The target is a type II toxin-antitoxin system HicA family toxin from Micrococcales.

Target sequence: MKEAKRGEVEKFLREQGYSVASDKGDHTKWSKPGARSIPLPRHNRISPGVLRSIEKVIGHLPEEWK

Starting antibody Fv, numbered sequentially along each chain: VH: QVQLQQSGTELMRPGASVKISCKAFGYTFTKHFINWMKQRPGQGLDWIGYIVPKIGFSTNNRKFKGKATLTVDRSSSTAYMELSSLTSEDSAVYYCARLDSRYAHFAYWGQGTLVTVSA VL: DIVLTQSPTYLAVSLGQRATISCRASESLIHNGYDYLHWYQQKPGQPPKLLIYRASNLQSGIPARFSGSGSRTDFTLTINPVETDDVATYYCQQSRGEPQTFGSGTKLEIK

Folding the sequences together gives this model.
């Protein structure tokens, strides 16, 4: 699992039907009806640990991050 | 053609555990979440939680934390719910249902599994 | 938790007349411009049957005498005209927020 750019992670979340539900504190909350919300840290790069958490909720990630 | 087939009626004693199955037919099992609902006789529906079949991630309504455990067997396209430490409050019909990935509705339900916990 | 309040609890309607069932949510059900409020019919001994999804979309195979309307927090299921096959309990359900929740139900009877 590689680090990914925040912009690319946000694009992926939108493609999966997520949108920003709140943008306060040190995380942005991304929500989708029928699924668990995803907290995204405010860093420019998203760590492998956070990417694994996203994969748990969504069930897949782009191959270029793995 | 899409079908969810649940296991049959369970007659249980207090304190026991029961495992209910939900076998999926007519679609790719790993592409849709399986949700579980509880309905006590003559009452409405409670959402228990869901499981992501592709990776086995599950989440429960707080009301069912420690009560319900959700699992899958991908090789048999079957979802399971285990209810632990049964009491009379667990006597209900339990449904599995497939979440539509786009519209987030339940168009496909299992037929229901009646669990009766004797006093 | 998002509370869905249905009214009335019991509804008696003459054959051929209009039935109107209300569902009110404790917070907005909008996500990305769509309302995630769904309507189900349930008959004794059967699972719920999807009638209307996302407030106003008629599910495939459901008669056109069923319709849904409303937005944000206030929603209505309309059955017009009511037929004998419509004797059932009706539930609204939201999938916008976790936990997903159901209304308490409306039992429809024929006068």
């Amino acid at each position: 699992m590689k680090e990914a750019k925040r912009g690319e992670v946000e694009k992926f979340l939108r493609e999966q039907g997520y949108s920003v539900a709140s943008d306060k504190g040190d995380h942005t909350k991304w929500s989708k009806p029928g699924a668990r919300s995803i907290p995204l840290p405010r860093h420019n790069r998203i760590s492998p640990g956070v990417l694994r958490s996203i994969e748990k909720v969504i069930g897949h990630l782009p191959e270029e991050w793995k | 053609q899409v079908q969810l087939q649940q296991s049959g009626t369970e007659l249980m004693r207090p304190g026991a555990s029961v495992k209910i199955s939900c076998k999926a037919f007519g679609y790719t099992f790993t592409k849709h979440f399986i949700n579980w609902m509880k309905q006590r006789p003559g009452q409405g529906l409670d959402w228990i939680g869901y499981i992501v079949p592709k990776i086995g991630f599950s989440t429960n309504n707080r009301k069912f934390k420690g009560k319900a455990t959700l699992t899958v067997d991908r090789s048999s396209s079957t979802a399971y719910m285990e209810l632990s430490s049964l009491t009379s409050e667990d006597s209900a019909v339990y449904y599995c249902a497939r979440l539509d990935s786009r519209y987030a509705h339940f168009a496909y339900w299992g037929q229901g599994t009646l669990v009766t916990v004797s006093a | 938790d998002i509370v869905l309040t249905q009214s009335p609890t019991y509804l008696a309607v003459s054959l051929g007349q209009r039935a109107t069932i209300s569902c009110r949510a404790s917070e907005s059900l909008i996500h990305n411009g769509y309302d995630y409020l769904h309507w189900y019919q349930q008959k004794p001994g059967q699972p719920p049957k999807l009638l209307i999804y996302r407030a106003s979309n008629l599910q495939s195979g459901i008669p056109a005498r069923f319709s849904g309307s409303g937005s944000r927090t206030d929603f209505t299921l309309t059955i017009n005209p009511v037929e004998t096959d419509d004797v059932a309990t009706y539930y609204c359900q939201q999938s916008r927020g976790e936990p997903q929740t159901f209304g308490s139900g409306t039992k429809l009877e024929i006068k």

All structures and binding outcomes here are computed predictions, and none has been measured experimentally.

Heavy-chain A104V with light-chain Y36R is predicted to impair binding severely. In the starting design, Ala104 and Tyr36 both rest against target Pro33. The mutant has no reliable modelled pose, so its contacts cannot be read. Added bulk or charge beside the proline may be responsible, and the starting design remains the parent.

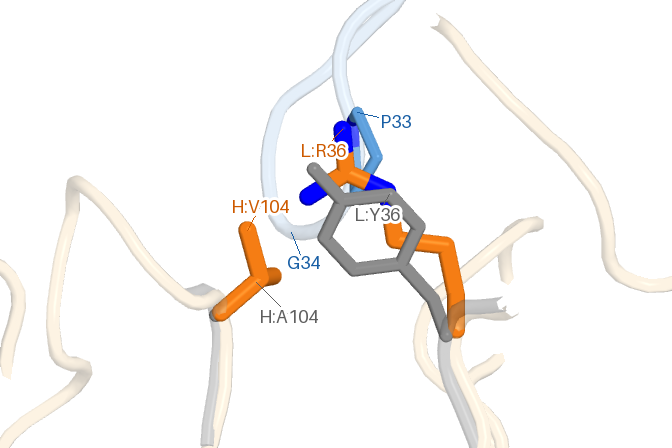
Heavy-chain A104V and light-chain Y36R, overlaid on the earlier pose near Pro33 and Gly34, with old side chains gray, new ones orange and target residues blue. Only one of the repeated predictions is pictured each time, with dashes for its possible hydrogen bonds; some don't hold up in repeat predictions, and the text doesn't count them.

Heavy-chain I55T is predicted to improve binding. Ile55, in CDR-H2, only leans on target Lys56. Threonine keeps that contact, hydrogen-bonds to the Lys56 backbone and reaches Gly59. Its small, branched side chain and hydroxyl seem to suit this helix end. Heavy-chain Phe57 also gains contact with target Arg36 and Val57, and light-chain His31 bonds to the target's Gly17 backbone. This mutant becomes the parent.

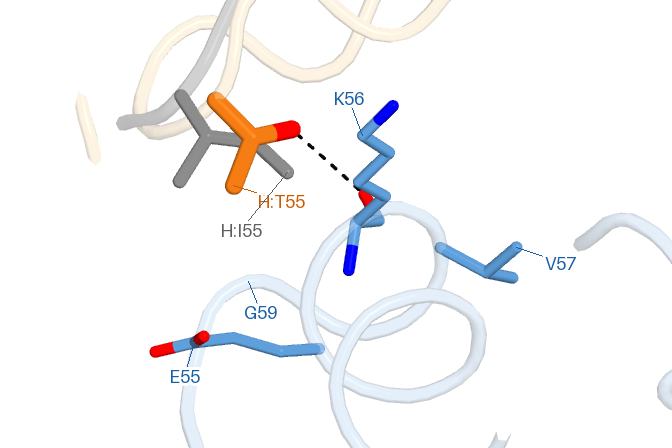
Heavy-chain I55T with target Glu55, Lys56, Val57 and Gly59.

Combining heavy-chain K54N and S101Y is predicted to impair binding. Asn54 replaces the lysine's packing against target Gly59 with a hydrogen bond to that residue's backbone. Ser101 only grazes target Lys32, whereas Tyr101 bonds to it through its own backbone. These new bonds do not explain the decline, and neither mutation is kept.

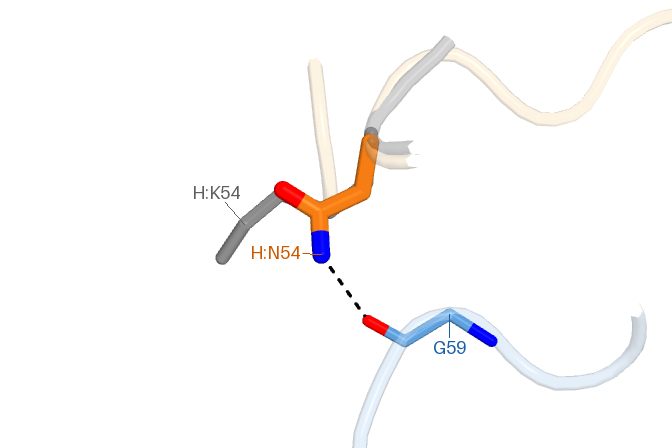
Heavy-chain K54N beside target Gly59.

Light-chain D35S leaves predicted binding essentially unchanged. Neither aspartate nor serine at this CDR-L1 position touches the target consistently, which probably explains why the charge is dispensable. The parent keeps Asp35.

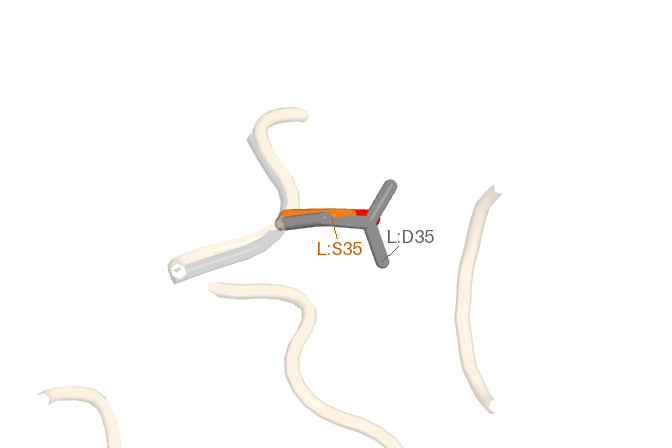
Light-chain D35S, with no target residue near enough to draw.

Together, heavy-chain L99F and light-chain P99A are predicted to improve binding. Phe99, in CDR-H3, covers target Gly34 as leucine did, and a flat ring may fit well against a residue with no side chain. Light-chain position 99 makes no lasting target contact in either form, but its CDR-L3 neighbours gain some: Gly97 forms a backbone-to-backbone hydrogen bond with Gly34, and Glu98 settles against target Ala35 and Arg36. Heavy-chain Phe33 loses contact with Ala35. Removing the proline may let the loop adjust, though the credit cannot be divided. Both mutations enter the parent.

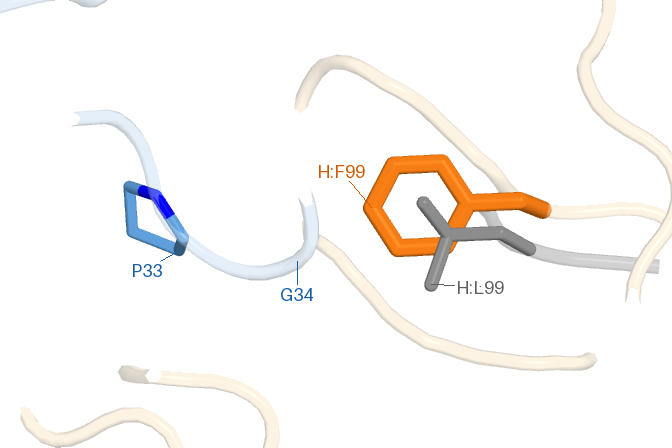
Heavy-chain L99F with target Pro33 and Gly34.

A large impairment of binding is predicted for heavy-chain T55L with S101R. Leu55 touches target Glu55 and Lys56 but cannot make threonine's hydrogen bond, and heavy-chain Lys54 leaves target Gly59. Arg101 bonds to the target's Ile58 backbone while bringing positive charge close to target Lys32. The lost bond and the likely repulsion could both contribute, and the parent stands.

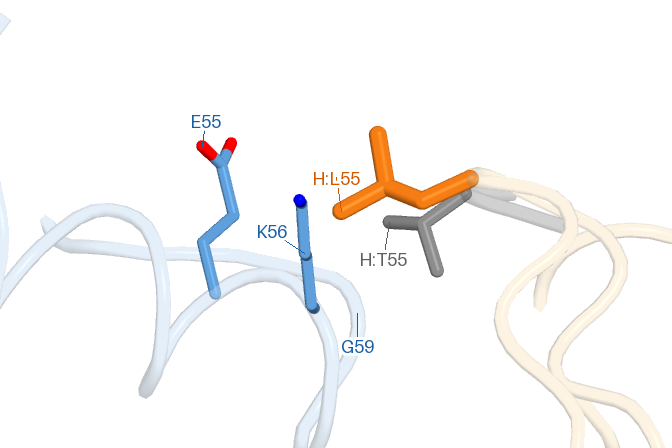
Heavy-chain T55L with target Glu55, Lys56 and Gly59.

Heavy-chain Y50R with K54F is also predicted to impair binding sharply. Tyr50 lies against target Ala35 and hydrogen-bonds to the Arg36 backbone. Arg50 stays by Ala35 but bonds to the Gly34 backbone instead, and Arg36 loses both its hydrogen bond with heavy-chain Thr59 and its salt bridge with light-chain Glu98. Phe54 still touches target Gly59, so disruption around Arg36 looks the likelier cause. The pair is dropped.

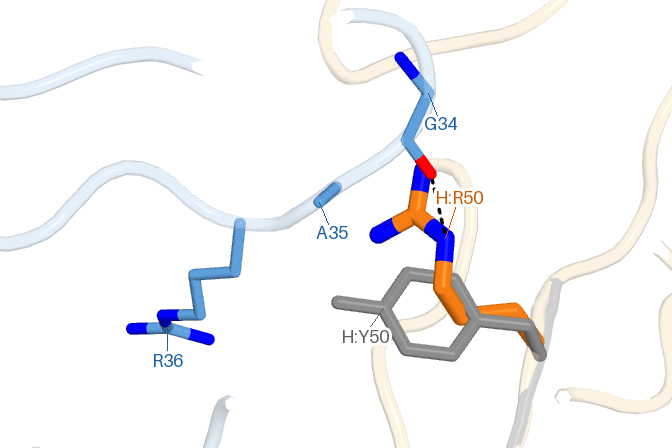
Heavy-chain Y50R with target Gly34, Ala35 and Arg36.

The mutant carrying heavy-chain Y50F and S101R is predicted to impair binding. Phe50 preserves the contact with target Ala35 but lacks the hydroxyl that bonds to the Arg36 backbone. Arg101 again reaches the target's Ile58 backbone and sits near the like-charged Lys32, while heavy-chain Ala104 loses target Pro33. Either mutation could be costly, and neither is retained.

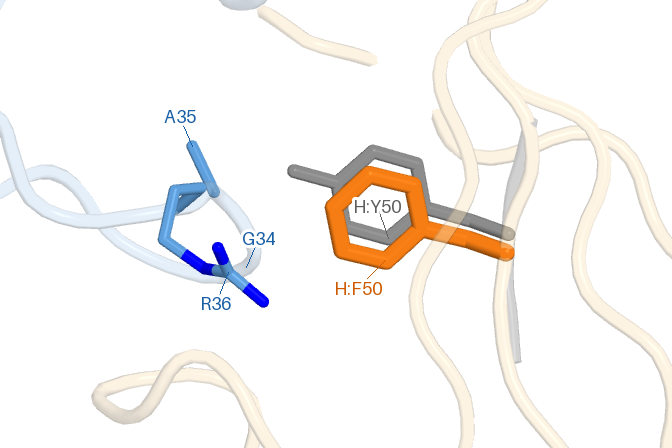
Heavy-chain Y50F with target Gly34, Ala35 and Arg36.

Pairing the heavy-chain reversion T55I with light-chain Y36I is predicted to impair binding greatly. Ile55 touches target Lys56 and Gly59 without the backbone hydrogen bond, and heavy-chain Lys54 loses Gly59. Ile36 still meets target Pro33, but heavy-chain Ala104 no longer does. The earlier gain from threonine suggests that the reversion accounts for some of the loss. The parent is unchanged.

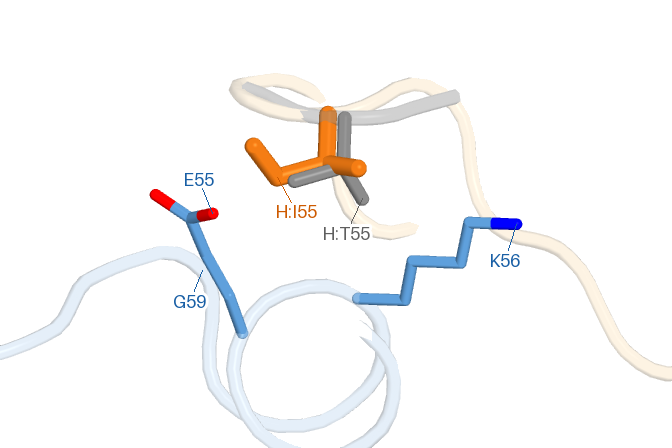
Heavy-chain T55I with target Glu55, Lys56 and Gly59.

On its own, heavy-chain T55N is predicted to impair binding severely. Asparagine bonds to the backbone of target Glu55 and gives up both the bond and the packing at Lys56. Heavy-chain Lys54 and Phe57 lose target Gly59 and Arg36, respectively, although light-chain His31 gains contact with target Ser31. Polarity alone is apparently insufficient, and threonine's shape and bonding partner seem to matter. Thr55 stays.

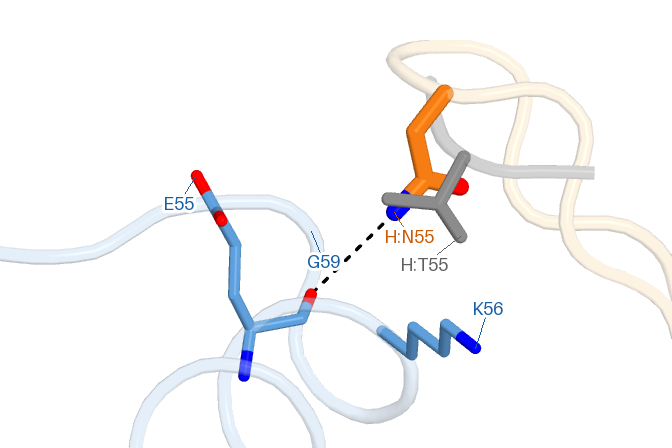
Heavy-chain T55N with target Glu55, Lys56 and Gly59.

Heavy-chain V52S with light-chain Y36L is predicted to impair binding substantially. Val52 brushes target Lys56, Val57 and Gly59, whereas serine makes no stable contact. Leu36 still touches target Pro33. Heavy-chain Phe33 gains target Gly34 and Ala35, but heavy-chain Thr55 shifts from Lys56 to Gly59, losing its hydrogen bond, and heavy-chain Lys54 leaves Gly59. Valine may help position CDR-H2, though the loss of the tyrosine ring could matter too. Both mutations are discarded.

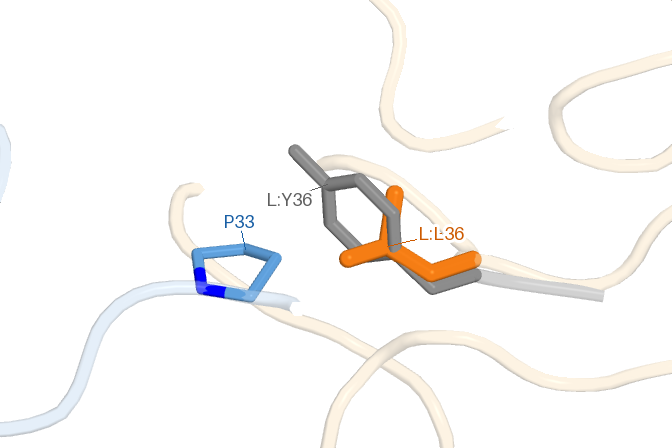
Light-chain Y36L beside target Pro33, with the old binder overlaid on the new pose.

Predicted binding holds about level with light-chain H31F. His31 hydrogen-bonds to target Ser19 and the Gly17 backbone and touches Pro33. Phenylalanine forgoes those bonds but spreads over target Ser19, Ser31, Lys32 and Pro33. Broader packing seems to offset the lost polar contacts, and the parent keeps histidine.

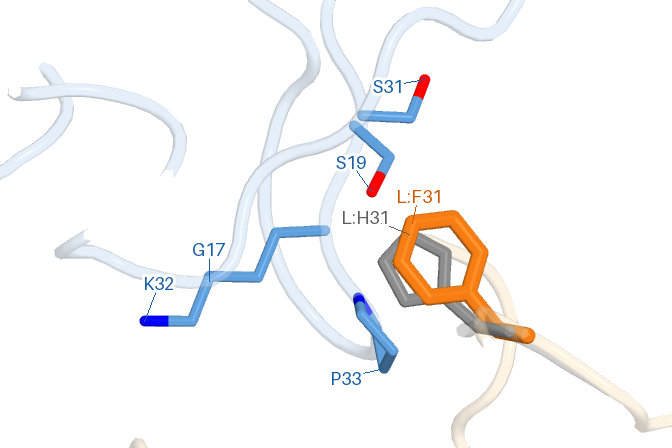
Light-chain H31F with target Gly17, Ser19, Ser31, Lys32 and Pro33.

For heavy-chain V52K with T59R, the prediction is strongly impaired binding. Lys52 bonds to the target's Val57 backbone, while Arg59 replaces threonine's hydrogen bond to target Arg36 with a contact between like charges. Heavy-chain Tyr50 loses target Ala35, Lys54 loses Gly59, and Thr55 loses its bond to Lys56. Small packing gains at target Pro33 and Ser19 do not compensate. Added positive charge probably suits this basic surface poorly, and the parent stands.

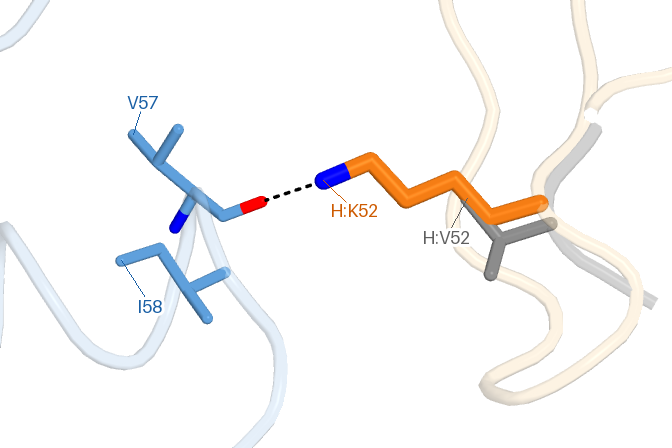
Heavy-chain V52K with target Val57 and Ile58, with the old binder overlaid on the new pose.

Heavy-chain F57I with light-chain H31Y is predicted to impair binding markedly. Phe57 spans target Arg36, Lys56 and Val57, but isoleucine reaches only Lys56. Light-chain Glu98 loses its salt bridge to Arg36, although the backbone of heavy-chain Ser58 gains a bond to that arginine. Tyr31 bonds to the backbones of target Ser19 and Ser31 and keeps contact with Pro33. Since phenylalanine is tolerated at light-chain position 31, F57I is the stronger suspect, though it is not tested alone. Neither is kept.

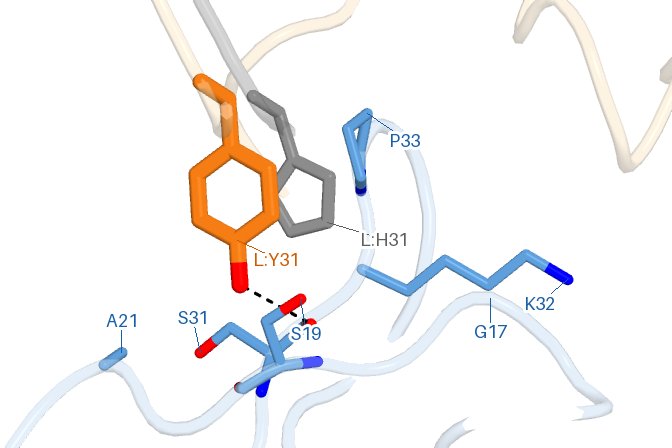
Light-chain H31Y with target Gly17, Ser19, Ala21, Ser31, Lys32 and Pro33.

Heavy-chain V52I with light-chain Y36L is predicted to impair binding heavily. Ile52 makes firmer contact with target Val57 than valine does, and Leu36 stays against target Pro33. Heavy-chain Phe33 and Phe99 gain target Ala35 and Pro33, respectively, but heavy-chain Thr55 stops packing against Lys56 and Ala104 loses Pro33. Every mutant that replaces Tyr36 fares much worse, suggesting that its ring matters, though each carries a second mutation. The parent is retained.

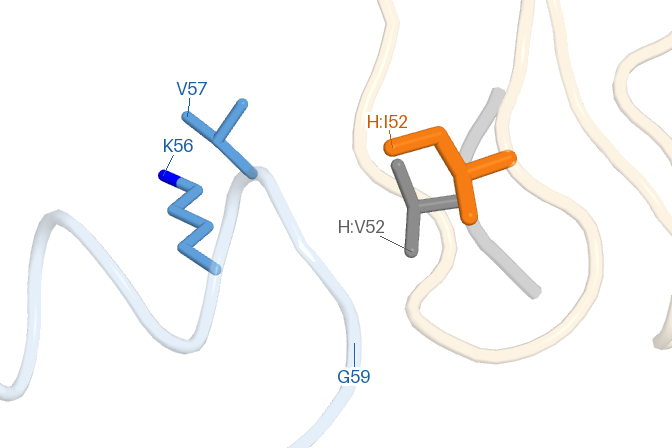
Heavy-chain V52I with target Lys56, Val57 and Gly59.

Heavy-chain K54R makes little difference to predicted binding. Where lysine rests against target Gly59, arginine hydrogen-bonds to its backbone, and heavy-chain Thr55 gains contact there too. Arg54 also approaches target Lys66, so repulsion may cancel the benefit. Lys54 stays.

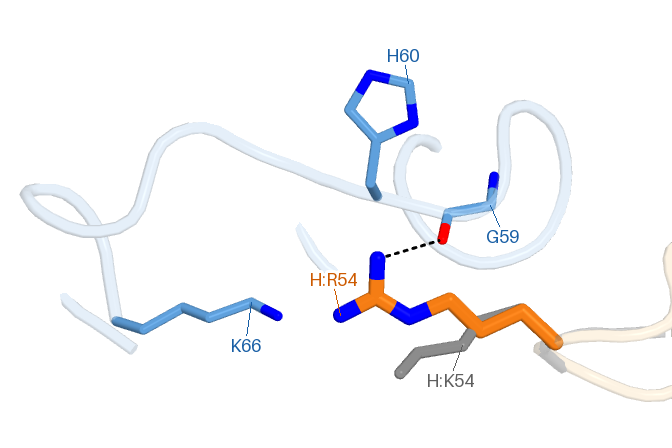
Heavy-chain K54R with target Gly59, His60 and Lys66.

The best design carries heavy-chain I55T and L99F and light-chain P99A, and is predicted to bind far better than the starting design, with a confidently modelled interface.

Final sequence: VH: QVQLQQSGTELMRPGASVKISCKAFGYTFTKHFINWMKQRPGQGLDWIGYIVPKTGFSTNNRKFKGKATLTVDRSSSTAYMELSSLTSEDSAVYYCARFDSRYAHFAYWGQGTLVTVSA VL: DIVLTQSPTYLAVSLGQRATISCRASESLIHNGYDYLHWYQQKPGQPPKLLIYRASNLQSGIPARFSGSGSRTDFTLTINPVETDDVATYYCQQSRGEAQTFGSGTKLEIK

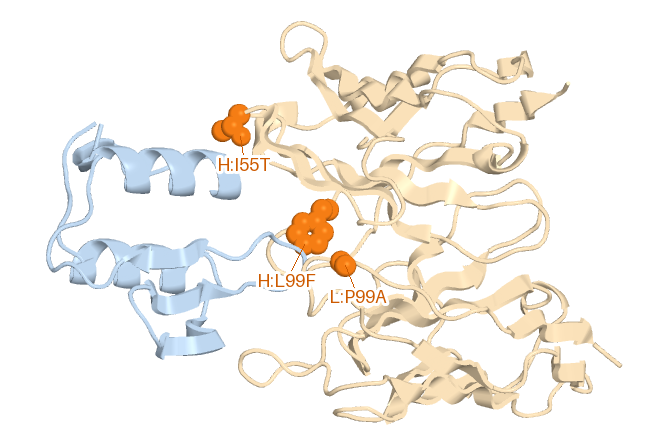
The final complex, with the target pale blue, the binder pale orange and side chains that differ from the start shown as orange spheres.

The predictions favor a binder that encloses the target's Pro33 to Arg36 loop while holding the helix end at Lys56. Around Pro33, they favor an aromatic light-chain Tyr36 and a small heavy-chain Ala104. Gly34 takes the ring of heavy-chain Phe99 and backbone bonds from light-chain Ser95 and Gly97, in a loop carrying Ala99. Arg36 is best met by the hydroxyls of heavy-chain Tyr50 and Thr59 and the negative charge of light-chain Glu98, with the ring of heavy-chain Phe57 bridging to the helix.

The clearest single preference is threonine at heavy-chain position 55, which both touches Lys56 and bonds to its backbone. Nearby, heavy-chain Val52 is best left alone, while position 54 accepts lysine or arginine. Light-chain position 31, near target Ser19, accepts histidine or phenylalanine, and light-chain position 35 tolerates serine.

The predictions disfavor new positive charge near target Lys32 or Arg36, aliphatic replacements for light-chain Tyr36 or heavy-chain Phe57, and new hydrogen bonds gained at the expense of the hold on Arg36 or Lys56. Many of these preferences rest on paired mutations, so they are less certain than the one for Thr55.